Residue swaps in a 66-residue minibinder against a bacterial cytoplasmic protein

The target is a bacterial cytoplasmic protein, of which the sequence shown may be a single domain: MQAYHDQQALIDAIQLTLNKFIAEFSDIPENERDLRLAGVERTPGEMLAYNVGWTALLLDWERQEKAGLAVQTPAPDYKWNNLGGLYQEFYAQYANENLAALQRHLIDNVAAITKWLATLSNAEFFDPGQRQWANNTAQWPLWKWVHINTVAPFRTFRTKIRKWKRVRKETFTD
The starting minibinder has this sequence: MVKISKEDKELLDKLLEHSPGDARSYILAAEQGILTAKQYRALIKKAKKNPDNKDLEEYFNPKDIE

Predicted starting complex, target first:
């Protein structure tokens, strides 16, 4: 995995990948939010809820630790071997948000993440062990924890929503 | 407790670079000692089928694998 030169490089990559992901939803009507297509794991709503959920958790891990709480990742009721349950929780939690609301929510979460990244010292950004919630055996620095929960899934889910749109077109083309 | 082999670590690190979905779970769950050997082998087998697929993202639920 390529390290970022500094905090601004990661901020720019997050914003670029978010903008590309969000743009893919501009031609998806709200009544297709929950349309499941053969061979595509998630609906448009689920793809957005997935990313809203992960960006919210990232912010929550930092908030809890700043408040002096011991953080359990990914969440108190879910361990890293139970992400399927966690994803179902995300979909349920955001079920009342339409596609436009989910996009706004993700944009707002990313704005909070990039504001937070701008406050990090170089030691916090590059050195392992700077947060209890990020202290793992593989010694991932904070930039890697942020990358794997923002840039990478935004790229992956851009591909997935584009696949959904291709299958949608093929399914309903006369 | 499942230990991630050197070869499997290289595979998972590559997945983290391009498609971090289940690779994040595999690494962190293995570190926490909460995967059975059967669950770990099934997840690695799934990852090996798609080692270079940038679209690879898998719904991870090792409890579906007993």
């Amino acid at each position: 995995m390529q390290a970022y030169h500094d905090q601004q490089a990661l901020i720019d990559a997050i914003q670029l990948t978010l903008n590309k992901f969000i743009a893919e939803f501009s031609d998806i009507p709200e009544n297709e939010r929950d349309l499941r297509l053969a061979g595509v794991e998630r609906t448009p709503g689920e793809m957005l809820a997935y990313n809203v959920g992960w960006t919210a958790l990232l912010l929550d891990w930092e908030r809890q630790e700043k408040a002096g709480l011991a953080v359990q990742t990914p969440a108190p009721d879910y361990k890293w071997n139970n992400l399927g349950g966690l994803y179902q929780e995300f979909y349920a939690q955001y079920a009342n948000e339409n596609l436009a609301a989910l996009q706004r929510h993700l944009i707002d979460n990313v704005a909070a993440i990039t504001k937070w990244l701008a406050t990090l010292s170089n030691a916090e950004f590059f050195d392992p062990g700077q947060r209890q919630w990020a202290n793992n055996t593989a010694q991932w620095p904070l930039w890697k924890w942020v990358h794997i929960n923002t840039v990478a899934p935004f790229r992956t889910f851009r591909t997935k929503i584009r696949k959904w749109k291709r299958v949608r077109k093929e399914t309903f083309t006369d | 407790m499942v230990k991630i082999s050197k070869e499997d670590k290289e595979l998972l690190d590559k997945l983290l670079e391009h498609s971090p979905g289940d690779a994040r779970s595999y690494i962190l769950a293995a570190e926490q000692g909460i995967l059975t050997a059967k669950q770990y082998r099934a997840l690695i087998k799934k990852a090996k089928k798609n080692p270079d697929n940038k679209d690879l993202e898998e719904y991870f639920n090792p409890k579906d694998i007993e």
The structures and binding outcomes below are computational estimates, the latter drawn from predicted interface scores, and none has been measured.

The first design combines E31R + Q32E + L35A + Y59V. As a result of these swaps, predicted affinity toward the target is lost by a wide margin, and the starting design is kept. In that design E31, on helix 2, lies against the target's N136 and T137 and hydrogen-bonds to the backbone of T137 and A138. Q32 and L35 make only marginal contact, near the target's T73 and W80 and its N81 respectively. Y59, on helix 4, rests on G84 and Y87 of the target and its side chain hydrogen-bonds to the G84 backbone. The variant gives no reliable modelled complex, so its new contacts cannot be read. Valine has no hydroxyl to replace that of Y59, which may contribute, but the four swaps are not separated.

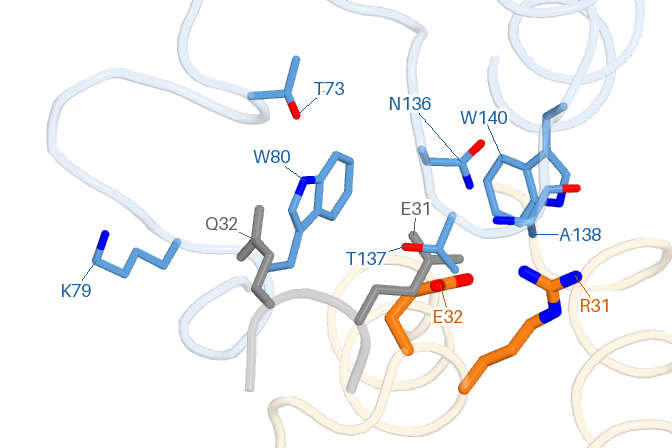
Close-up of E31R and Q32E, with the variant laid onto the earlier design's pose: old side chains gray, new ones orange, and target residues T73, K79, W80, N136, T137, A138 and W140 blue. In every panel, a dashed line is a polar contact in that particular model; the discussion ignores those that don't recur across predictions.

The next design carries P20T, in the loop between helices 1 and 2. Against the target, P20T is predicted to make for a better binder, and it becomes the best design so far. P20 sits against the target's I148, A152 and P153; T20 sits against T156, F157 and K160 in a shifted pose. The shift brings backbone hydrogen bonds from the binder's E17 to the target's T156 and from G21 to Y50, while R24 loses its contacts with W80 and I148. Threonine's small, polar side chain may suit this mixed patch better than proline's ring.

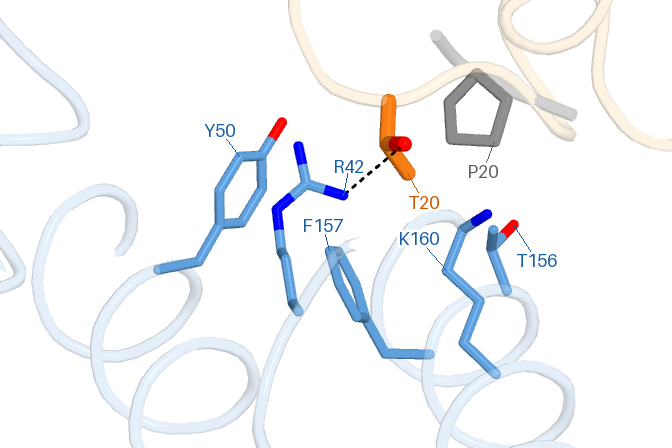
Close-up of P20T, with the old binder laid onto the new pose and target residues R42, Y50, T156, F157 and K160 drawn.

I4L is tried on the P20T design, near the binder's N-terminus. Binding was evaluated computationally for this swap, which is predicted neither to help nor to hurt, so the best design so far is unchanged. I4 has no steady contact with the target, and L4 only grazes A138, which the binder's K9 now also touches. Isoleucine and leucine are similar in size and greasiness, so a neutral result at this margin is unsurprising.

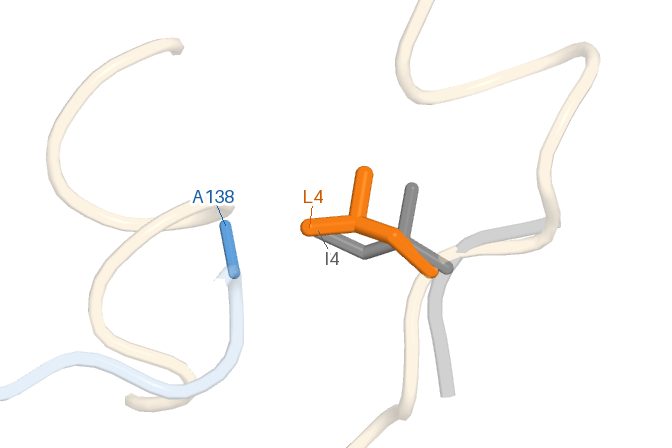
Close-up of I4L, with target residue A138 drawn.

Four swaps come together in R24L + S25K + Q32W + I34W. As a result, predicted affinity toward the target is lost, again by a wide margin, and the P20T design stays. In it, R24 on helix 2 lies on the target's W54 and hydrogen-bonds to N149 and to the backbone of I148. S25 hydrogen-bonds to the W80 backbone and touches L83. Q32 lies among W80, N136 and W145, with its own backbone bonded to T137, and I34 only brushes K79, W80 and N81. No dependable pose is modelled for the variant. Leucine cannot make arginine's hydrogen bonds, which is a likely part of the loss, though the design does not isolate it.

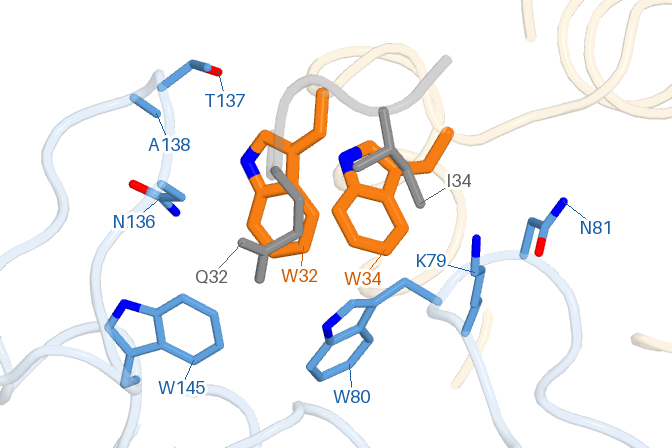
Close-up of Q32W and I34W, with target residues K79, W80, N81, N136, T137, A138 and W145 drawn.

K9W changes a lysine on helix 1. Against the target, this swap is predicted to make for a worse binder, and the P20T design is retained. K9 has a like charge close by in the target's K144, whereas W9 lies against A138. On paper the swap removes a repulsion and adds a contact, so the contacts do not explain the loss.

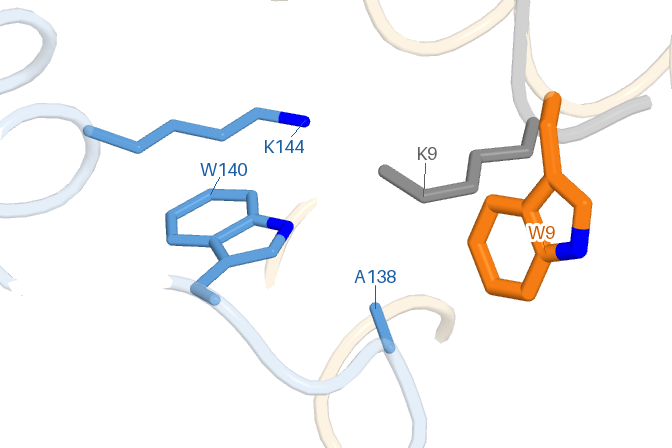
Close-up of K9W, with target residues A138, W140 and K144 drawn.

R24M tests helix 2's arginine alone. Binding was evaluated computationally for this swap, which is predicted to hurt binding badly, and the best design so far does not change. R24 stacks against the target's W54 and hydrogen-bonds to N149 and to the I148 backbone; with M24 no trustworthy pose is found. Methionine is long enough to reach a similar area but has neither the charge nor the hydrogen-bonding groups, which probably accounts for much of the damage.

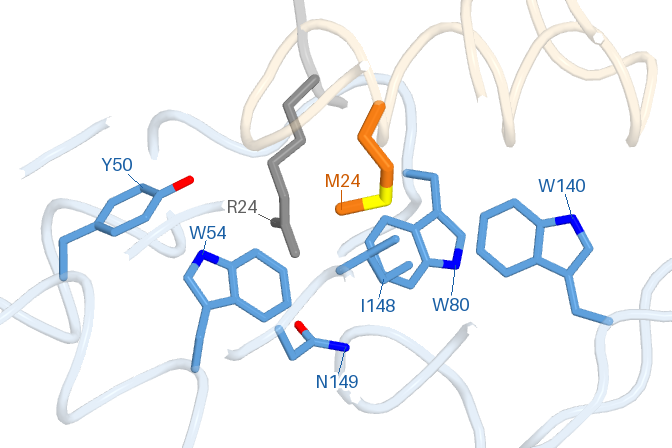
Close-up of R24M, with target residues Y50, W54, W80, W140, I148 and N149 drawn.

E17K reverses a charge on helix 1. As a result, predicted affinity toward the target is lost, and heavily, so the P20T design stands. E17 forms a salt bridge with the target's R155, hydrogen-bonds to H147 and lies against it, and its backbone bonds to T156. The variant has no reliable modelled pose. Lysine would place a positive charge where the target already has one, a plausible cause of the loss.

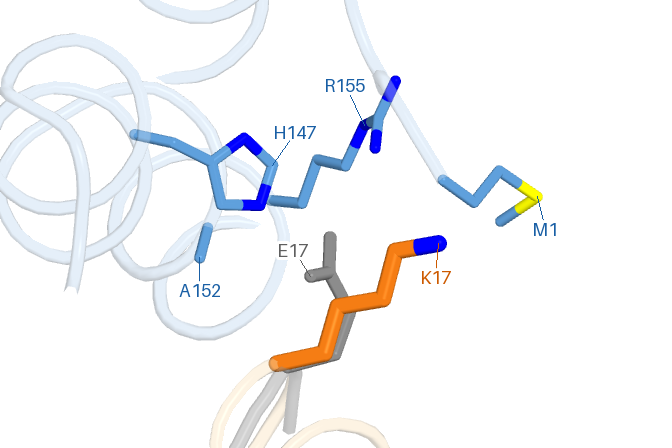
Close-up of E17K, with target residues M1, H147, A152 and R155 drawn.

G21R puts a long side chain in the loop before helix 2. Against the target, it is predicted to make for a far worse binder, and the P20T design is kept. G21 has no side chain and meets the target through backbone hydrogen bonds to Y50 and Y87. The pose with R21 cannot be modelled with confidence. Arginine's bulk probably cannot be housed where the backbone itself comes so close.

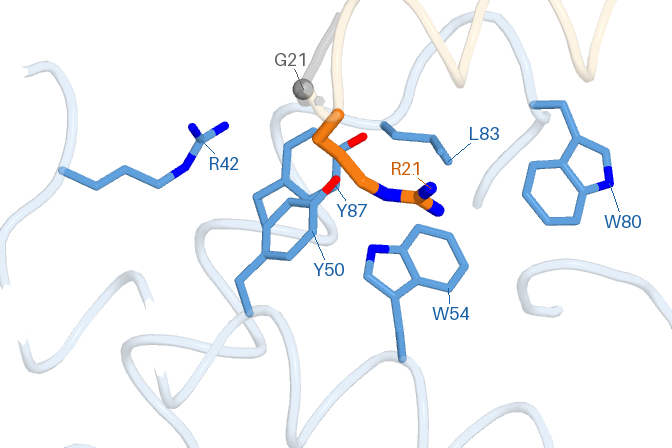
Close-up of G21R, with the variant laid onto the earlier design's pose and target residues R42, Y50, W54, W80, L83 and Y87 drawn.

D55S removes a charge from helix 4. Binding was evaluated computationally for this swap, which is predicted to help, and P20T + D55S becomes the best design so far. D55 forms a salt bridge with the target's K160, while S55 has no steady contact; the binder's E57 also loses its salt bridge with R42. Losing two salt bridges would not suggest a gain, and the contacts leave the result unexplained.

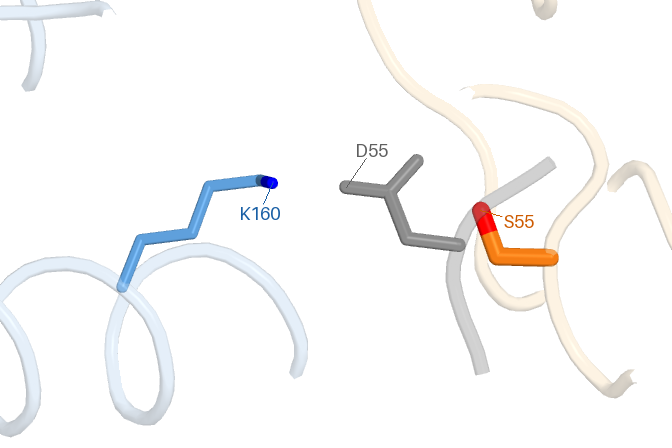
Close-up of D55S, with target residue K160 drawn.

K9I + T20P + E31Q + I34L are made together on that design. As a result, predicted affinity toward the target is lost by a wide margin, and P20T + D55S remains the best. I9 moves from the neighbourhood of the target's K144 to T137 and A138. P20 keeps only T156 of the contacts T20 makes with R42, T156, F157 and K160. E31, which touches A138 and W140 and hydrogen-bonds to both, gives way to Q31, bonded to N136, T137 and A138. L34 trades W80 for K79 and N81. The pose shifts, and the binder's D22 gains a salt bridge with R42, but E17 loses its contacts with H147 and R155. That last loss may matter, though no single swap can be blamed.

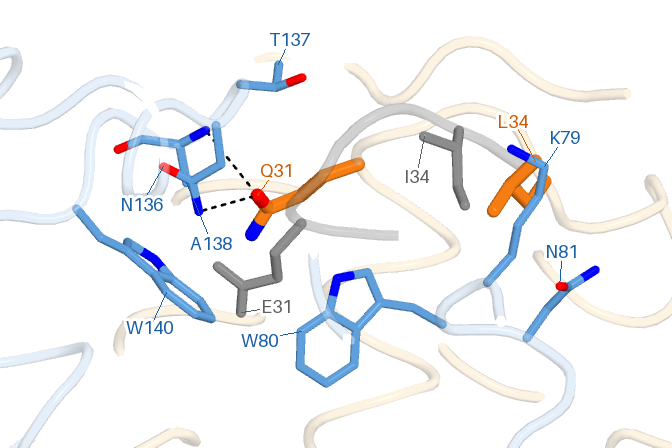
Close-up of E31Q and I34L, with target residues K79, W80, N81, N136, T137, A138 and W140 drawn.

E17W returns to helix 1. Against the target, this swap is predicted to make for a far worse binder, and the best design so far holds. E17 again pairs with the target's R155 and hydrogen-bonds to H147, and no confident arrangement is modelled for W17. Tryptophan is bulky and uncharged, so it cannot replace the salt bridge, a likely reason for the loss.

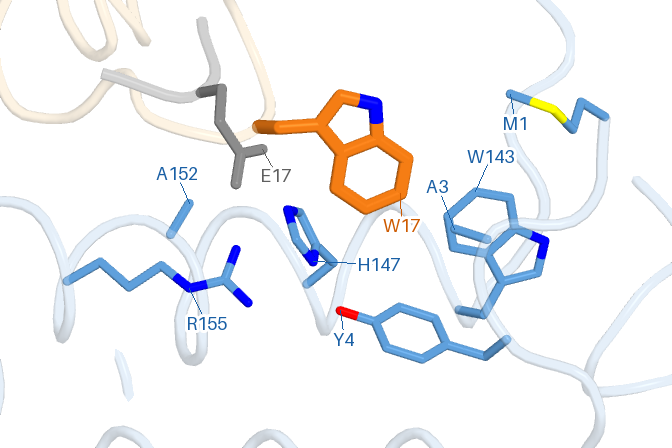
Close-up of E17W, with target residues M1, A3, Y4, W143, H147, A152 and R155 drawn.

T20P, made alone, restores the loop's original proline. Binding was evaluated computationally for this swap, which is predicted to hurt, so T20 stays. T20 hydrogen-bonds to the target's R42 and lies against T156, F157 and K160; P20 shifts to A152 and P153. The binder's R24 gains contact with W80 and I148 as the pose moves, but loses its hydrogen bond to the I148 backbone, and G21 loses its bond to Y87. Proline has no hydroxyl with which to replace threonine's bond to R42, which may explain part of the drop.

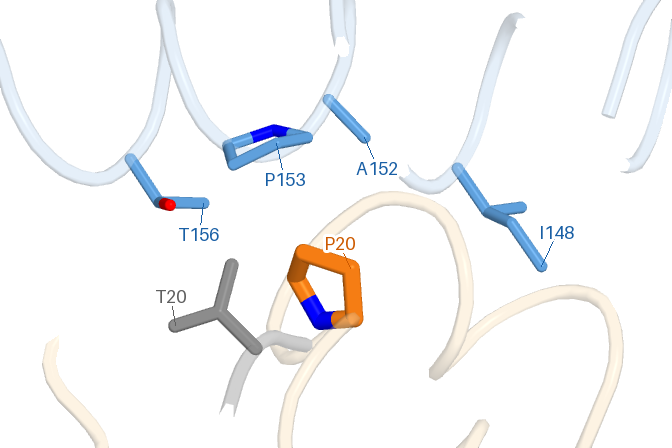
Close-up of T20P, with the old binder laid onto the new pose and target residues I148, A152, P153 and T156 drawn.

H18E + D22E + E31I + E58K spans three helices. As a result of these swaps, affinity toward the target is predicted to be gained, and the combination joins P20T + D55S in the best design so far. Position 18 only grazes the target's T156 before and after, position 22 stays at the margin near G84, and position 58 makes no steady contact either way. The clearest change is on helix 2: E31 touches A138 and W140, whereas I31 lies against N136 and W140, with backbone hydrogen bonds to T137. Isoleucine's greasy side chain may suit the face of W140, but the gain belongs to the set.

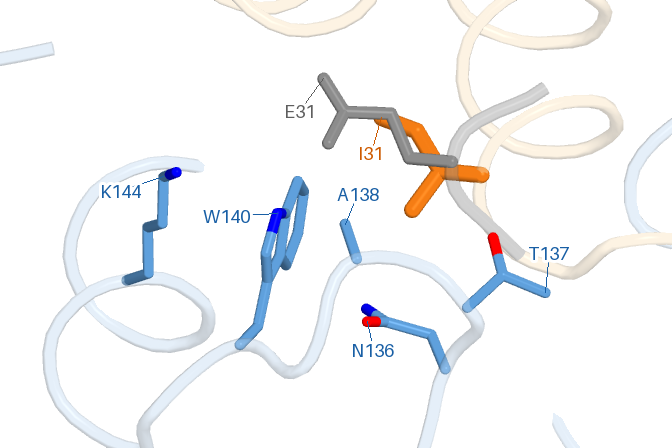
Close-up of E31I, with target residues N136, T137, A138, W140 and K144 drawn.

E17K is repeated in this new background. Against the target, it is predicted to make for a worse binder, and the best design so far is unchanged. E17 still holds the target's H147 and R155, whereas K17 merely skims A152 and T156. This time a pose is modelled, and it shows the salt bridge gone, as expected when lysine faces a positively charged R155.

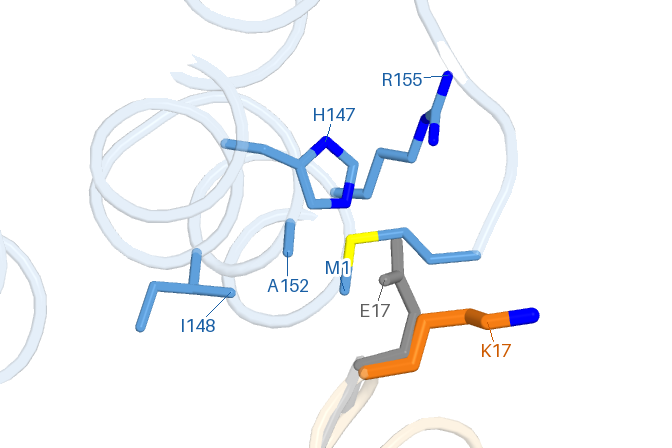
Close-up of E17K, with target residues M1, H147, I148, A152 and R155 drawn.

I4L is also repeated. Binding was evaluated computationally for the swap, which is again predicted neither to help nor to hurt, and I4 is retained. Both side chains make the same marginal contact with the target's T137, consistent with a near-neutral exchange.

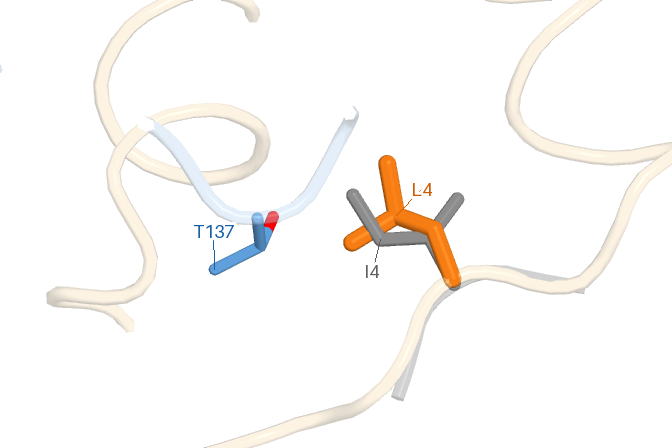
Close-up of I4L, with target residue T137 drawn.

E22D + Y26F + A29V + Q32S alters four positions on helix 2. As a result, predicted affinity toward the target is lost, and the best design so far stays. D22 gains a salt bridge with the target's K160, but F26 loses Y26's contact with N81, and V29 exchanges W80 and N81 for L83. S32 keeps W80 but gives up W145 and the hydrogen bond to N136, probably because serine is too short. The pose shifts and E17 loses H147 and R155. These losses cannot be weighed separately.

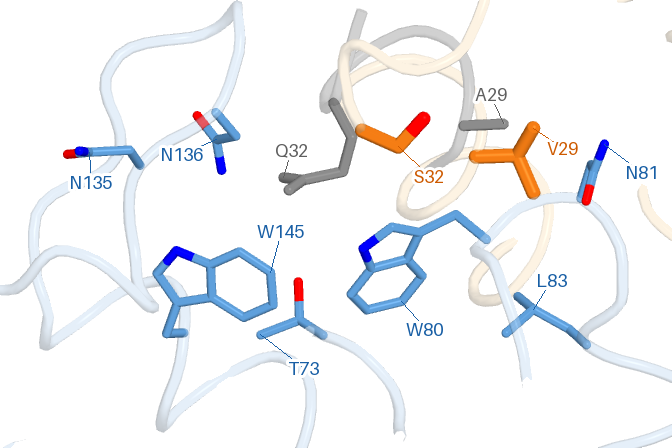
Close-up of Q32S and A29V, with target residues T73, W80, N81, L83, N135, N136 and W145 drawn.

The overall best is therefore the design with P20T + D55S + H18E + D22E + E31I + E58K, predicted to bind far better than the starting design: MVKISKEDKELLDKLLEESTGEARSYILAAIQGILTAKQYRALIKKAKKNPDNKSLEKYFNPKDIE

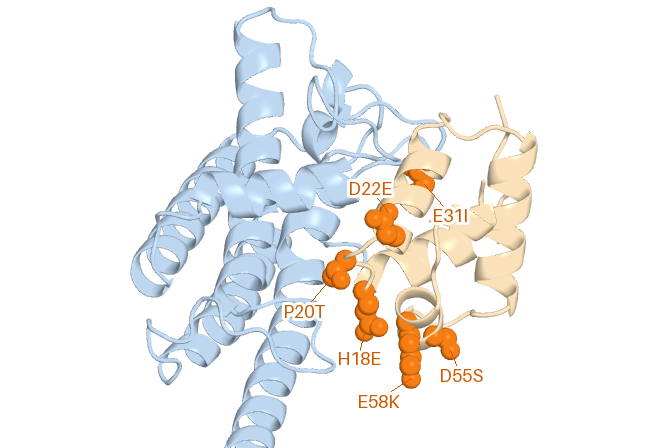
The whole final complex, with the target pale blue, the binder pale orange and the side chains that differ from the start shown as orange spheres.

The predictions favor a binder that meets this target mainly through helix 1, the loop after it, and helix 2. Position 17 wants a negative side chain facing the target's R155 and H147; lysine and tryptophan are both predicted to cost affinity there. Position 24 wants arginine, to reach W54, N149 and the I148 backbone, and methionine alone is enough to undo the modelled binding. Position 20 favors a small polar threonine over proline, a preference seen in both directions, and position 21 favors glycine over a bulky arginine.

Other lessons are less certain. Isoleucine at position 31, near W140 and N136, appears in a favorable set, while arginine and glutamine appear in unfavorable ones, but none was tested alone. Q32, beside W80, W145 and N136, was replaced only within losing groups, so keeping it is prudent rather than proven. Lysine at position 9 is preferred to tryptophan for reasons the contacts do not show. Position 4 accepts isoleucine or leucine equally. The gain from D55S warns that a visible salt bridge at the edge is not always worth keeping. Above all, the predictions advise against greasy or positively charged replacements at position 17, uncharged ones at position 24, and bulk at position 21.